# Side-chain swaps in a helical minibinder against an Hpt domain protein

The target is an Hpt domain-containing protein from a Lachnospiraceae bacterium, and the sequence used may be just one domain of it.

Target sequence: MSDRLFRESDGIDEDTCLSMYDNSYDFYKLVLESFMNDMEKAVNGMKEHFAAEDAENYRIFVHGLKGVGGSAGATHLVEMATQSNALIKEGKWEEAAKFHEPIINELERLREIIPERIRSHTGQ

The site was a mostly helical surface. It included a largely hydrophobic patch around target Val31, Phe35 and Val68, a polar, basic region around His63, Lys66 and Lys89, and a loop carrying Tyr21, Asp22 and Ser24.

Starting binder, 94 residues: EEEEEEEEEEEEEEIEEAVEDLVDDLFSLLFIFRVMRKYKRENADNDDDDDEIDEKLERILKRMVDEMKKDYKDLADALDAIFRKILEKLRKIR

Predicted structure:
């Protein structure tokens, strides 16, 4: 309990990540910090291509979120990105576009949570 | 004939899913490699810790590669299944 970074309600698969990262909290915290930096670039890229209705380039960002989000344990983000990516591949842009705001909202939620959990865990 | 088209579409989807898994692995690997470089630099000032840091990073990398190997096996299995179905269709030609 006191050693965990995240609460169950946070929606981060901490156990799987720590198992991958040698149970190293200092490494996992750096993964999370790097993920937050990548999220900022991803949001900007997604917004640009969404406004242009550029499904091909939008999919590149969404696909990257699957891999990078998985590395951080962001399971809800990965689930939505997977569905959006699959719909774009099927040529169903209007259906895929419905995931845009939920994905952005999840990224914003994680941007607020992750720094607080890191700070609380180490006193930072 | 409609049944054959559904089978071909299903087979194509299986290959595409396997390729997508490998693409996800690539994004994850490139991301984690950036983290590993940063981790090494932030801990570079202690000579005794260099071996421990390298061993930790090697264990993490090995675990990631071992998981990625499962995705490669899934692709190989999908290819085998497709080759078997192609052979079946060829045998039906009169």
């Amino acid at each position: 309990m006191s050693d965990r970074l995240f609460r169950e309600s946070d929606g981060i698969d901490e156990d799987t990540c720590l198992s991958m990262y040698d149970n190293s909290y200092d490494f996992y915290k750096l993964v999370l910090e790097s993920f937050m930096n990548d999220m900022e670039k991803a949001v900007n890229g997604m917004k640009e291509h969404f406004a242009a209705e550029d499904a091909e380039n939008y999919r590149i960002f969404v696909h990257g979120l699957k891999g990078v989000g998985g590395s951080a344990g962001a399971t809800h983000l990965v689930e939505m990105a997977t569905q959006s990516n699959a719909l774009i591949k099927e040529g169903k842009w209007e259906e895929a576009a419905k995931f845009h705001e939920p994905i952005i909202n999840e990224l914003e939620r994680l941007r607020e949570i992750i720094p607080e959990r890191i700070r609380s865990h180490t006193g930072q | 004939e409609e049944e054959e088209e559904e089978e071909e579409e299903e087979e194509e989807e299986e290959i595409e899913e396997a390729v997508e898994d490998l693409v996800d692995d690539l994004f994850s690997l490139l991301f984690i490699f950036r983290v590993m470089r940063k981790y090494k630099r932030e801990n570079a000032d202690n000579d005794d810790d260099d071996d421990e840091i390298d061993e930790k990073l090697e264990r993490i990398l090995k675990r990631m590669v071992d998981e990625m190997k499962k995705d490669y096996k899934d692709l190989a299995d999908a290819l085998d299944a497709i080759f078997r179905k192609i052979l079946e269709k060829l045998r039906k030609i009169r």

All structures and binding effects here were predicted by a model, and none is an experimental finding. Each variant was built on the best design so far, called the template, and compared with it. Swaps always refer to the binder.

## The first helix along the target's face

The first variant combined E16Q, S28A, F31Y and Y39E. Glu16 had grazed target Lys89, Ser28 had hydrogen-bonded to Ser71, Phe31 had filled the hydrophobic patch, and Tyr39 had rested on Asp26, Phe27 and Leu30. The result was a large predicted loss. Tyr31 hydrogen-bonded to target Ser34 and Asp38 but no longer packed on Val31, while Gln16 and Ala28 made no steady contact. The new polar bonds probably could not repay the lost packing.

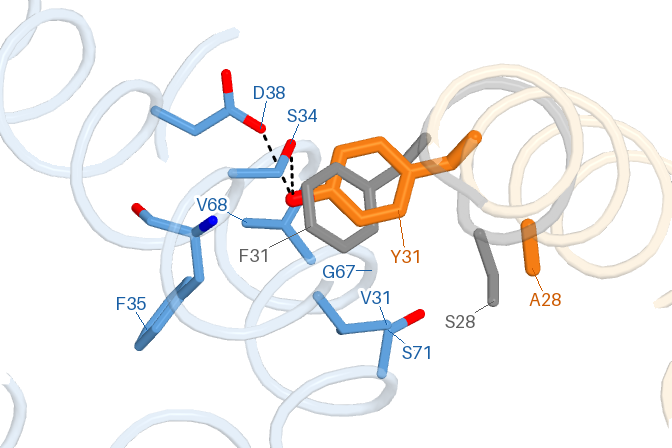
F31Y and S28A near target Val31, Ser34, Asp38 and Ser71, with old side chains gray, new ones orange and target residues blue. In every panel, a dashed line is a polar contact in that particular model; some don't hold up in repeat predictions, and the text doesn't count them.

Next came E20M, V23F, K38L and Y39S. Glu20 had formed salt bridges with target Arg59 and Lys89, Val23 had touched His63, and Lys38 and Tyr39 had shared Leu30. This variant was predicted to bind much more weakly. Leu38 kept its contact, but the others largely let go. Methionine cannot form salt bridges, which likely contributed.

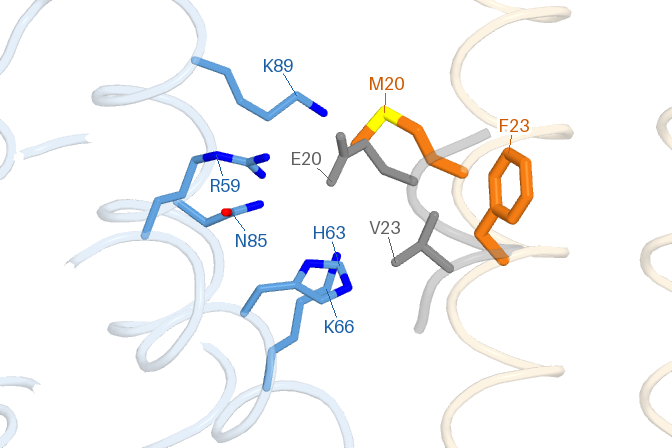
E20M and V23F beside target Arg59, His63, Asn85 and Lys89.

## The second helix and the rim of the site

S28G, K56F and M64L replaced the partner of target Ser71, a lysine bonded to Ser24 and Asp26, and a methionine lying on target Met20. The variant came out behind in the prediction. Leu64 kept its packing and Phe56 settled against the target's loop and Phe27, but the replaced residues' polar bonds were gone. Glycine may also have loosened the helix.

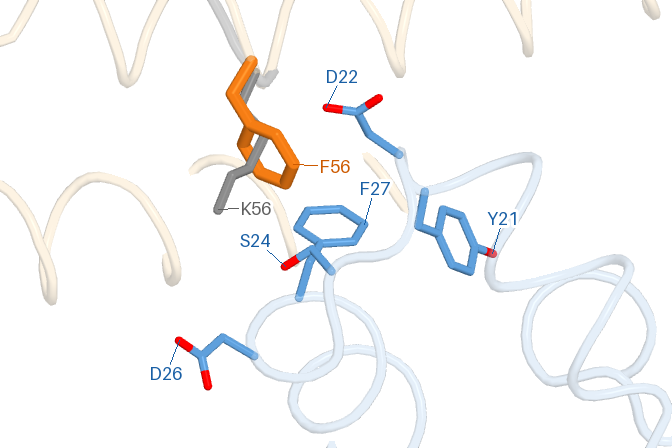
K56F beside target Asp22, Ser24, Asp26 and Phe27.

In the variant with E16D, F27I and L57H, the outgoing Glu16 had barely reached target Lys89, binder Phe27 had lain on His63 and Gly64, and Leu57 on target Phe27. It was predicted to bind more tightly and became the template. Asp16 formed a salt bridge with Lys89, Ile27 packed on Gly67, and His57 only brushed its partner. The bridge may have helped, as may a compact side chain against the backbone that glycine leaves exposed.

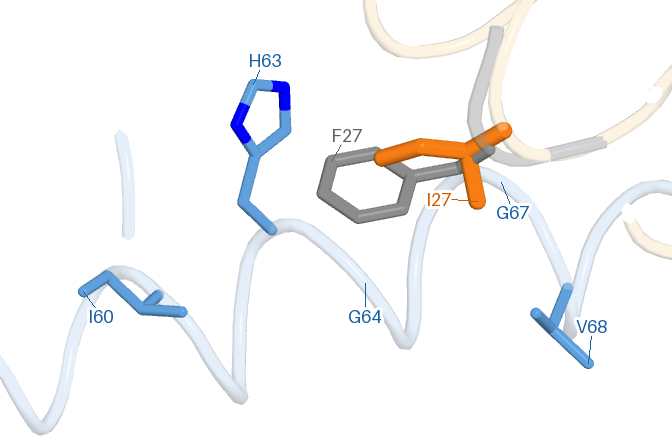
F27I over target His63, Gly64 and Gly67.

## The hydrophobic patch and its polar flanks

F31M, I32L and K38P changed residues that had packed on the target's hydrophobic patch, Tyr21 and Leu30, respectively. By the score, the variant was far inferior. No reliable pose emerged, so contacts could not explain it, though proline within a helix tends to break it.

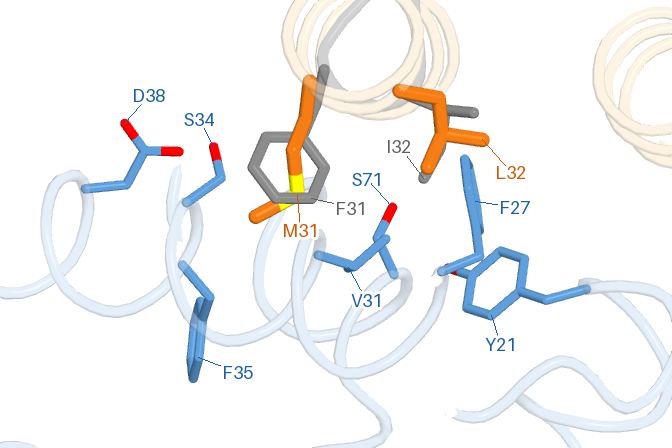
F31M and I32L with target Tyr21, Val31, Phe35 and Ser71.

Another variant carried I27H, F31H and M36F, at positions that had touched target Gly67, the patch and target Phe27. It fell far behind in the prediction, and its placement was uncertain. Histidine may have been too polar for surfaces previously covered by hydrocarbon.

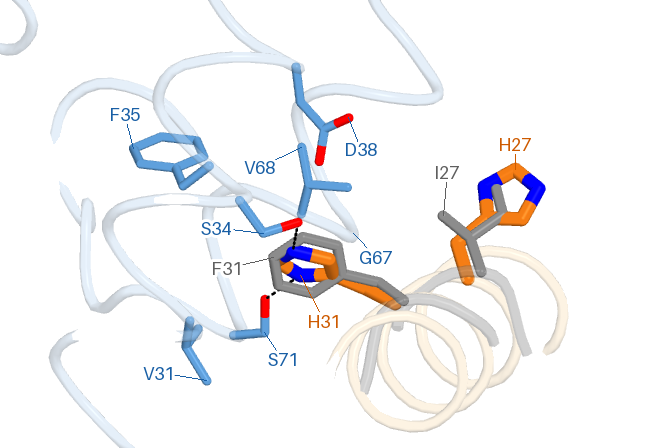
F31H and I27H near target Val31, Phe35, Gly67 and Val68.

D16E, E20M, R59M and R63V altered both ends of the interface. The binder's acids had paired with target Lys89, and its arginines with Asp22. A large predicted loss followed. Glu16 found target Arg59, but Met20, Met59 and Val63 of the binder offered only packing. Removing charge pairs at both ends was the likely cost.

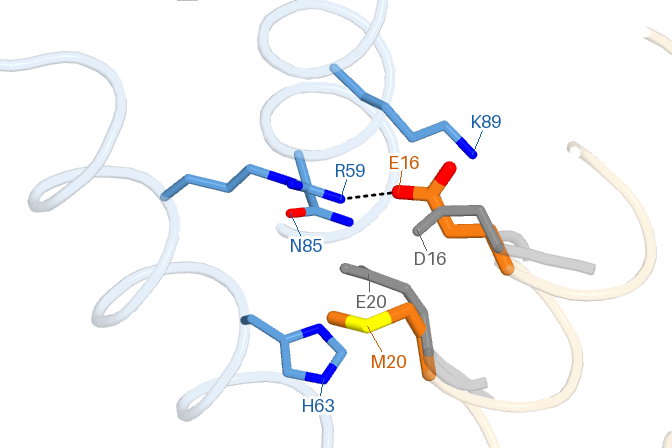
E20M and D16E near target Arg59, His63, Asn85 and Lys89.

E20L, F31E, K38E and I60V were then tried together. Glu20 had engaged the basic region, Phe31 the patch, Lys38 target Leu30, and Ile60 target Tyr21, Asp22 and Phe27. Predicted binding was much weaker. Leu20 made no lasting contact, Val60 reached only Tyr21, and Glu31 sat close to target Asp38, where like charges probably repelled.

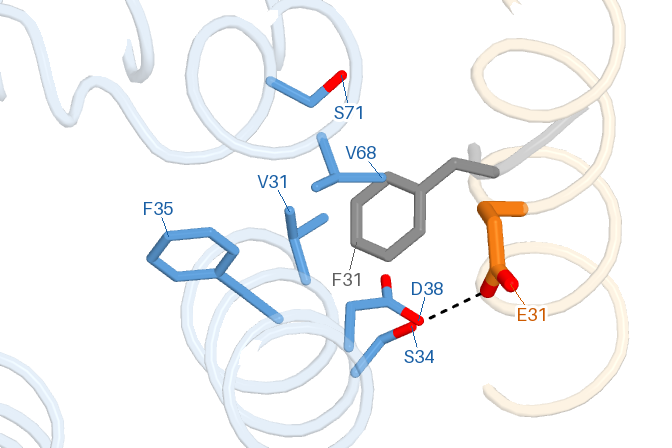
F31E among target Val31, Ser34, Phe35 and Asp38.

The next set was D16E, F31H, I32F and V35T. Asp16 had bridged to target Lys89, Phe31 had covered the patch, Ile32 had touched Tyr21, and Val35 had met Phe27, Leu30 and Val31. This one was also far inferior by the score. Phe32 spread onto target Phe27 and Ser71, but Glu16 and His31 disengaged and Thr35 lost Val31. Extra bulk nearby apparently did not make up for an uncovered patch.

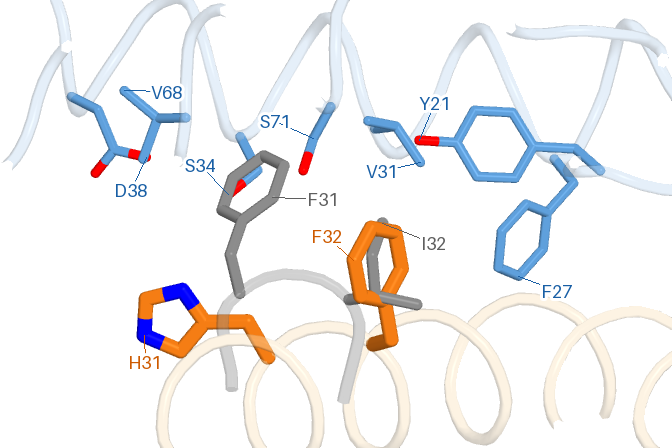
F31H and I32F near target Tyr21, Phe27, Val31 and Ser71.

## Along the first helix, from target Lys89 to Leu30

E20D, D24A, M36S and K38A each shortened a side chain. Glu20 had contacted target Arg59, His63, Asn85 and Lys89, Asp24 had bonded to His63 and Lys66, Met36 had touched Phe27, and Lys38 Leu30. The variant came out ahead in the prediction and became the new template. Asp20 kept all those partners except Arg59. Ala24 still packed on Lys66, whose salt bridge passed to binder Asp21, while Ser36 and Ala38 had no steady partner. Binder Ile27 gained target Gly64 and Ser28 gained Gly67, hinting at closer seating, although Tyr39 lost Asp26 and Phe27. No single swap could be credited.

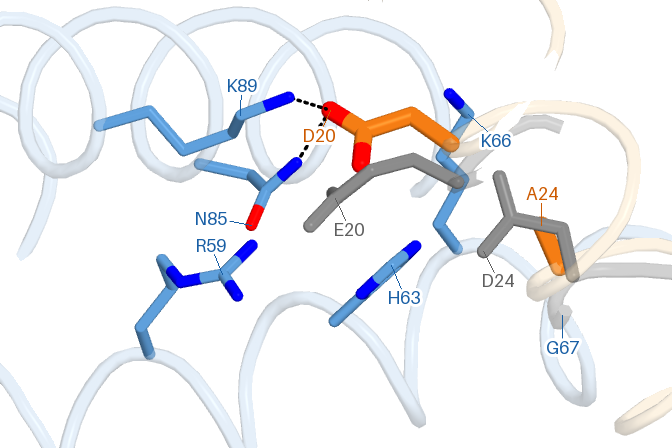
E20D and D24A beside target His63, Lys66, Asn85 and Lys89.

D16E, S28H, F31M and R59E followed. Asp16 now only grazed target Lys89, Ser28 met Gly67 and Ser71, Phe31 held the patch, and binder Arg59 paired with Asp22. The predicted loss was large. Met31 retained most of the patch contacts and His28 still bonded to Ser71, but Glu59 had no partner. Reversing a charge beside Asp22 may have hurt, as may trading a rigid ring for a flexible chain.

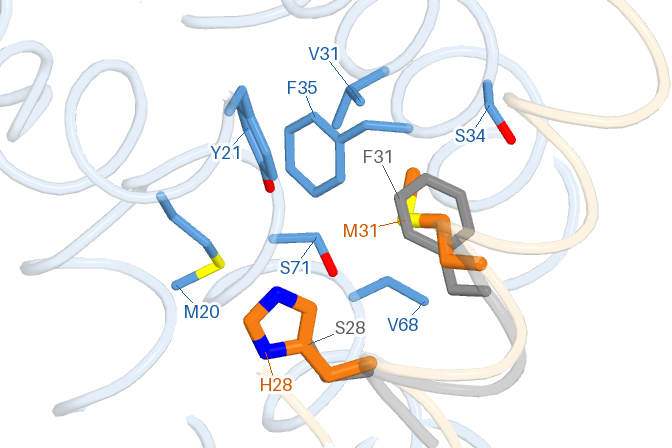
F31M and S28H near target Met20, Val31, Phe35 and Ser71.

With D21S, A24I, F31L and V35L, the residues replaced were the two against target Lys66 and two covering Val31. The variant was predicted to bind far more weakly. Without a dependable pose the cause stayed unclear, though Ser21 could not have kept the salt bridge.

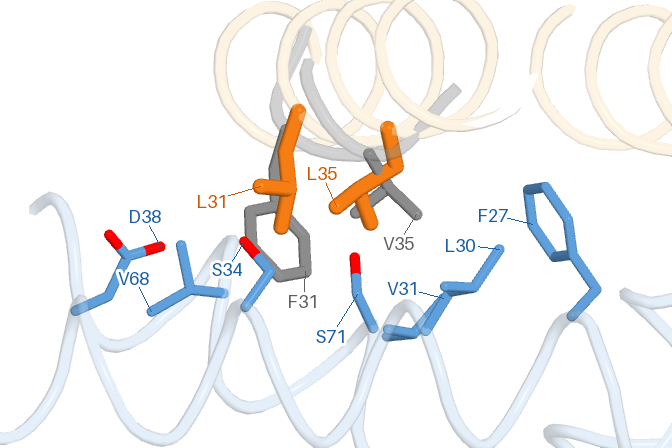
F31L and V35L with target Phe27, Leu30, Val31 and Val68.

## Around target Gly67, Ser71 and the loop

S28G, Y39F and M64L changed residues lying against target Gly67 and Ser71, Leu30, and Met20, respectively. They came out far behind in the prediction. Yet Gly28 bonded to Ser71 through its backbone, Phe39 kept Leu30, and Leu64 added Tyr21, while binder Val35 lost target Phe27. These modest changes hardly explained the drop, and glycine's poor helix propensity was again a suspect.

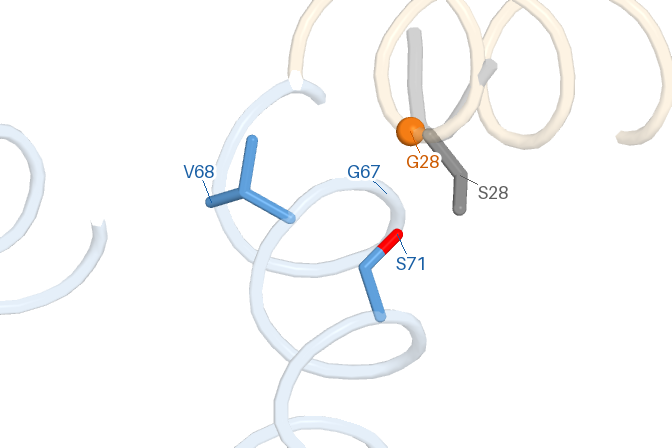
S28G opposite target Gly67, Val68 and Ser71.

Then came D20Q, A24Y, I27N and F31L. Asp20 had held target His63, Asn85 and Lys89, Ala24 had touched Lys66, Ile27 the glycines, and Phe31 the patch. Binding was predicted to be much weaker. The binder shifted, with Tyr24 on target Ile60 and His63, Asn27 unengaged, and Leu31 reaching only Ser34 and Val68. Tyrosine may have been too bulky for alanine's place while the neighboring contacts weakened.

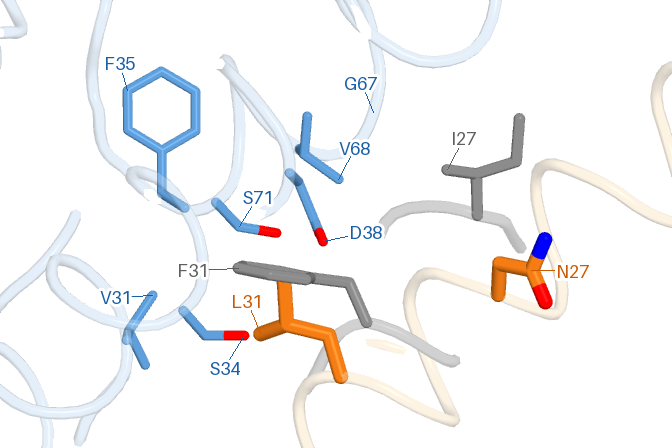
F31L and I27N near target Ser34, Phe35, Gly67 and Val68.

I27L, R34L and I60T replaced the residue over target Gly64 and Gly67, the salt-bridge partner of Asp38, and an isoleucine packed on Tyr21, Asp22 and Phe27. The score placed this variant far below the template. No trustworthy pose was found, but losing a charge pair and making a packing residue more polar were plausible costs.

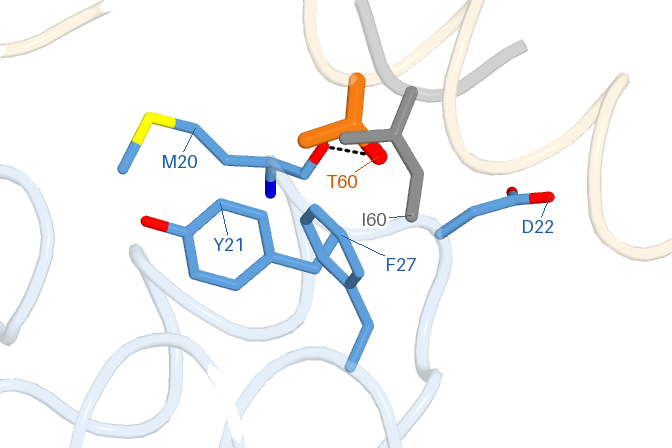
I60T beside target Met20, Tyr21, Asp22 and Phe27.

In the variant with S28D, I32L, Y39L and I60L, Ser28 had faced target Gly67 and Ser71, both isoleucines had packed on Tyr21 and Phe27, and Tyr39 on Leu30. It gave a large predicted loss, again with an unresolved pose. Aspartate may have been hard to bury at position 28, and leucine branches differently from isoleucine.

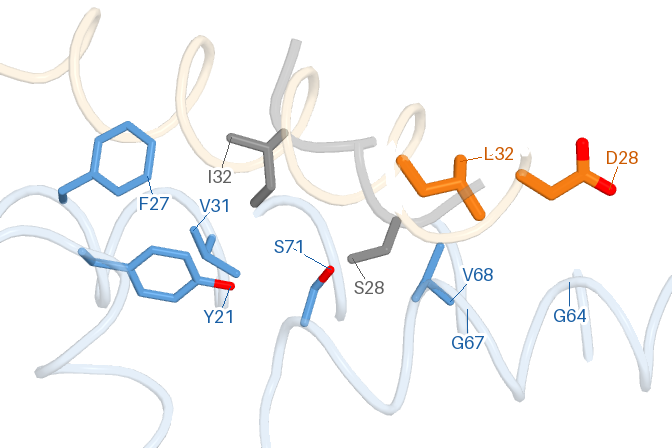
I32L and S28D near target Tyr21, Phe27, Gly67 and Ser71, with the variant laid onto the template's pose.

## What this target wants from a binder

The best design carried E16D, F27I and L57H together with E20D, D24A, M36S and K38A. It was far superior to the start by the score, and its predicted interface was confident.

Final binder: EEEEEEEEEEEEEEIDEAVDDLVADLISLLFIFRVSRAYKRENADNDDDDDEIDEKHERILKRMVDEMKKDYKDLADALDAIFRKILEKLRKIR

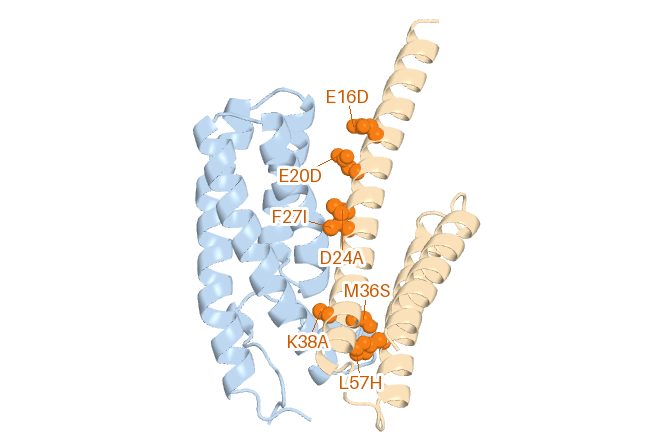
The final complex, with the target pale blue, the binder pale orange and side chains that differ from the start as orange spheres.

The predictions favored phenylalanine at binder position 31, covering target Val31, Phe35 and Val68. Every variant that replaced it fell far behind, though always with other swaps present. Branched hydrophobic residues surrounded it: Ile27 over the target's glycines, and Ile32, Val35 and Ile60 around target Phe27. Small side chains suited position 24, with alanine against target Lys66, and position 28, with serine bonded to Ser71.

At the edges, the predictions favored complementary charges. Binder Asp20 and Asp21 paired with target Lys89 and Lys66, Arg34 with Asp38, and Arg59 and Arg63 with Asp22. Long side chains at binder positions 36 and 38 appeared dispensable.

They disfavored variants with polar residues at binder positions 27 or 31, an uncharged residue at 20, bulk at 24, acids facing target Asp22 or Asp38, and glycine or proline within the first helix. Because the swaps always came in groups, each of these preferences remains an inference.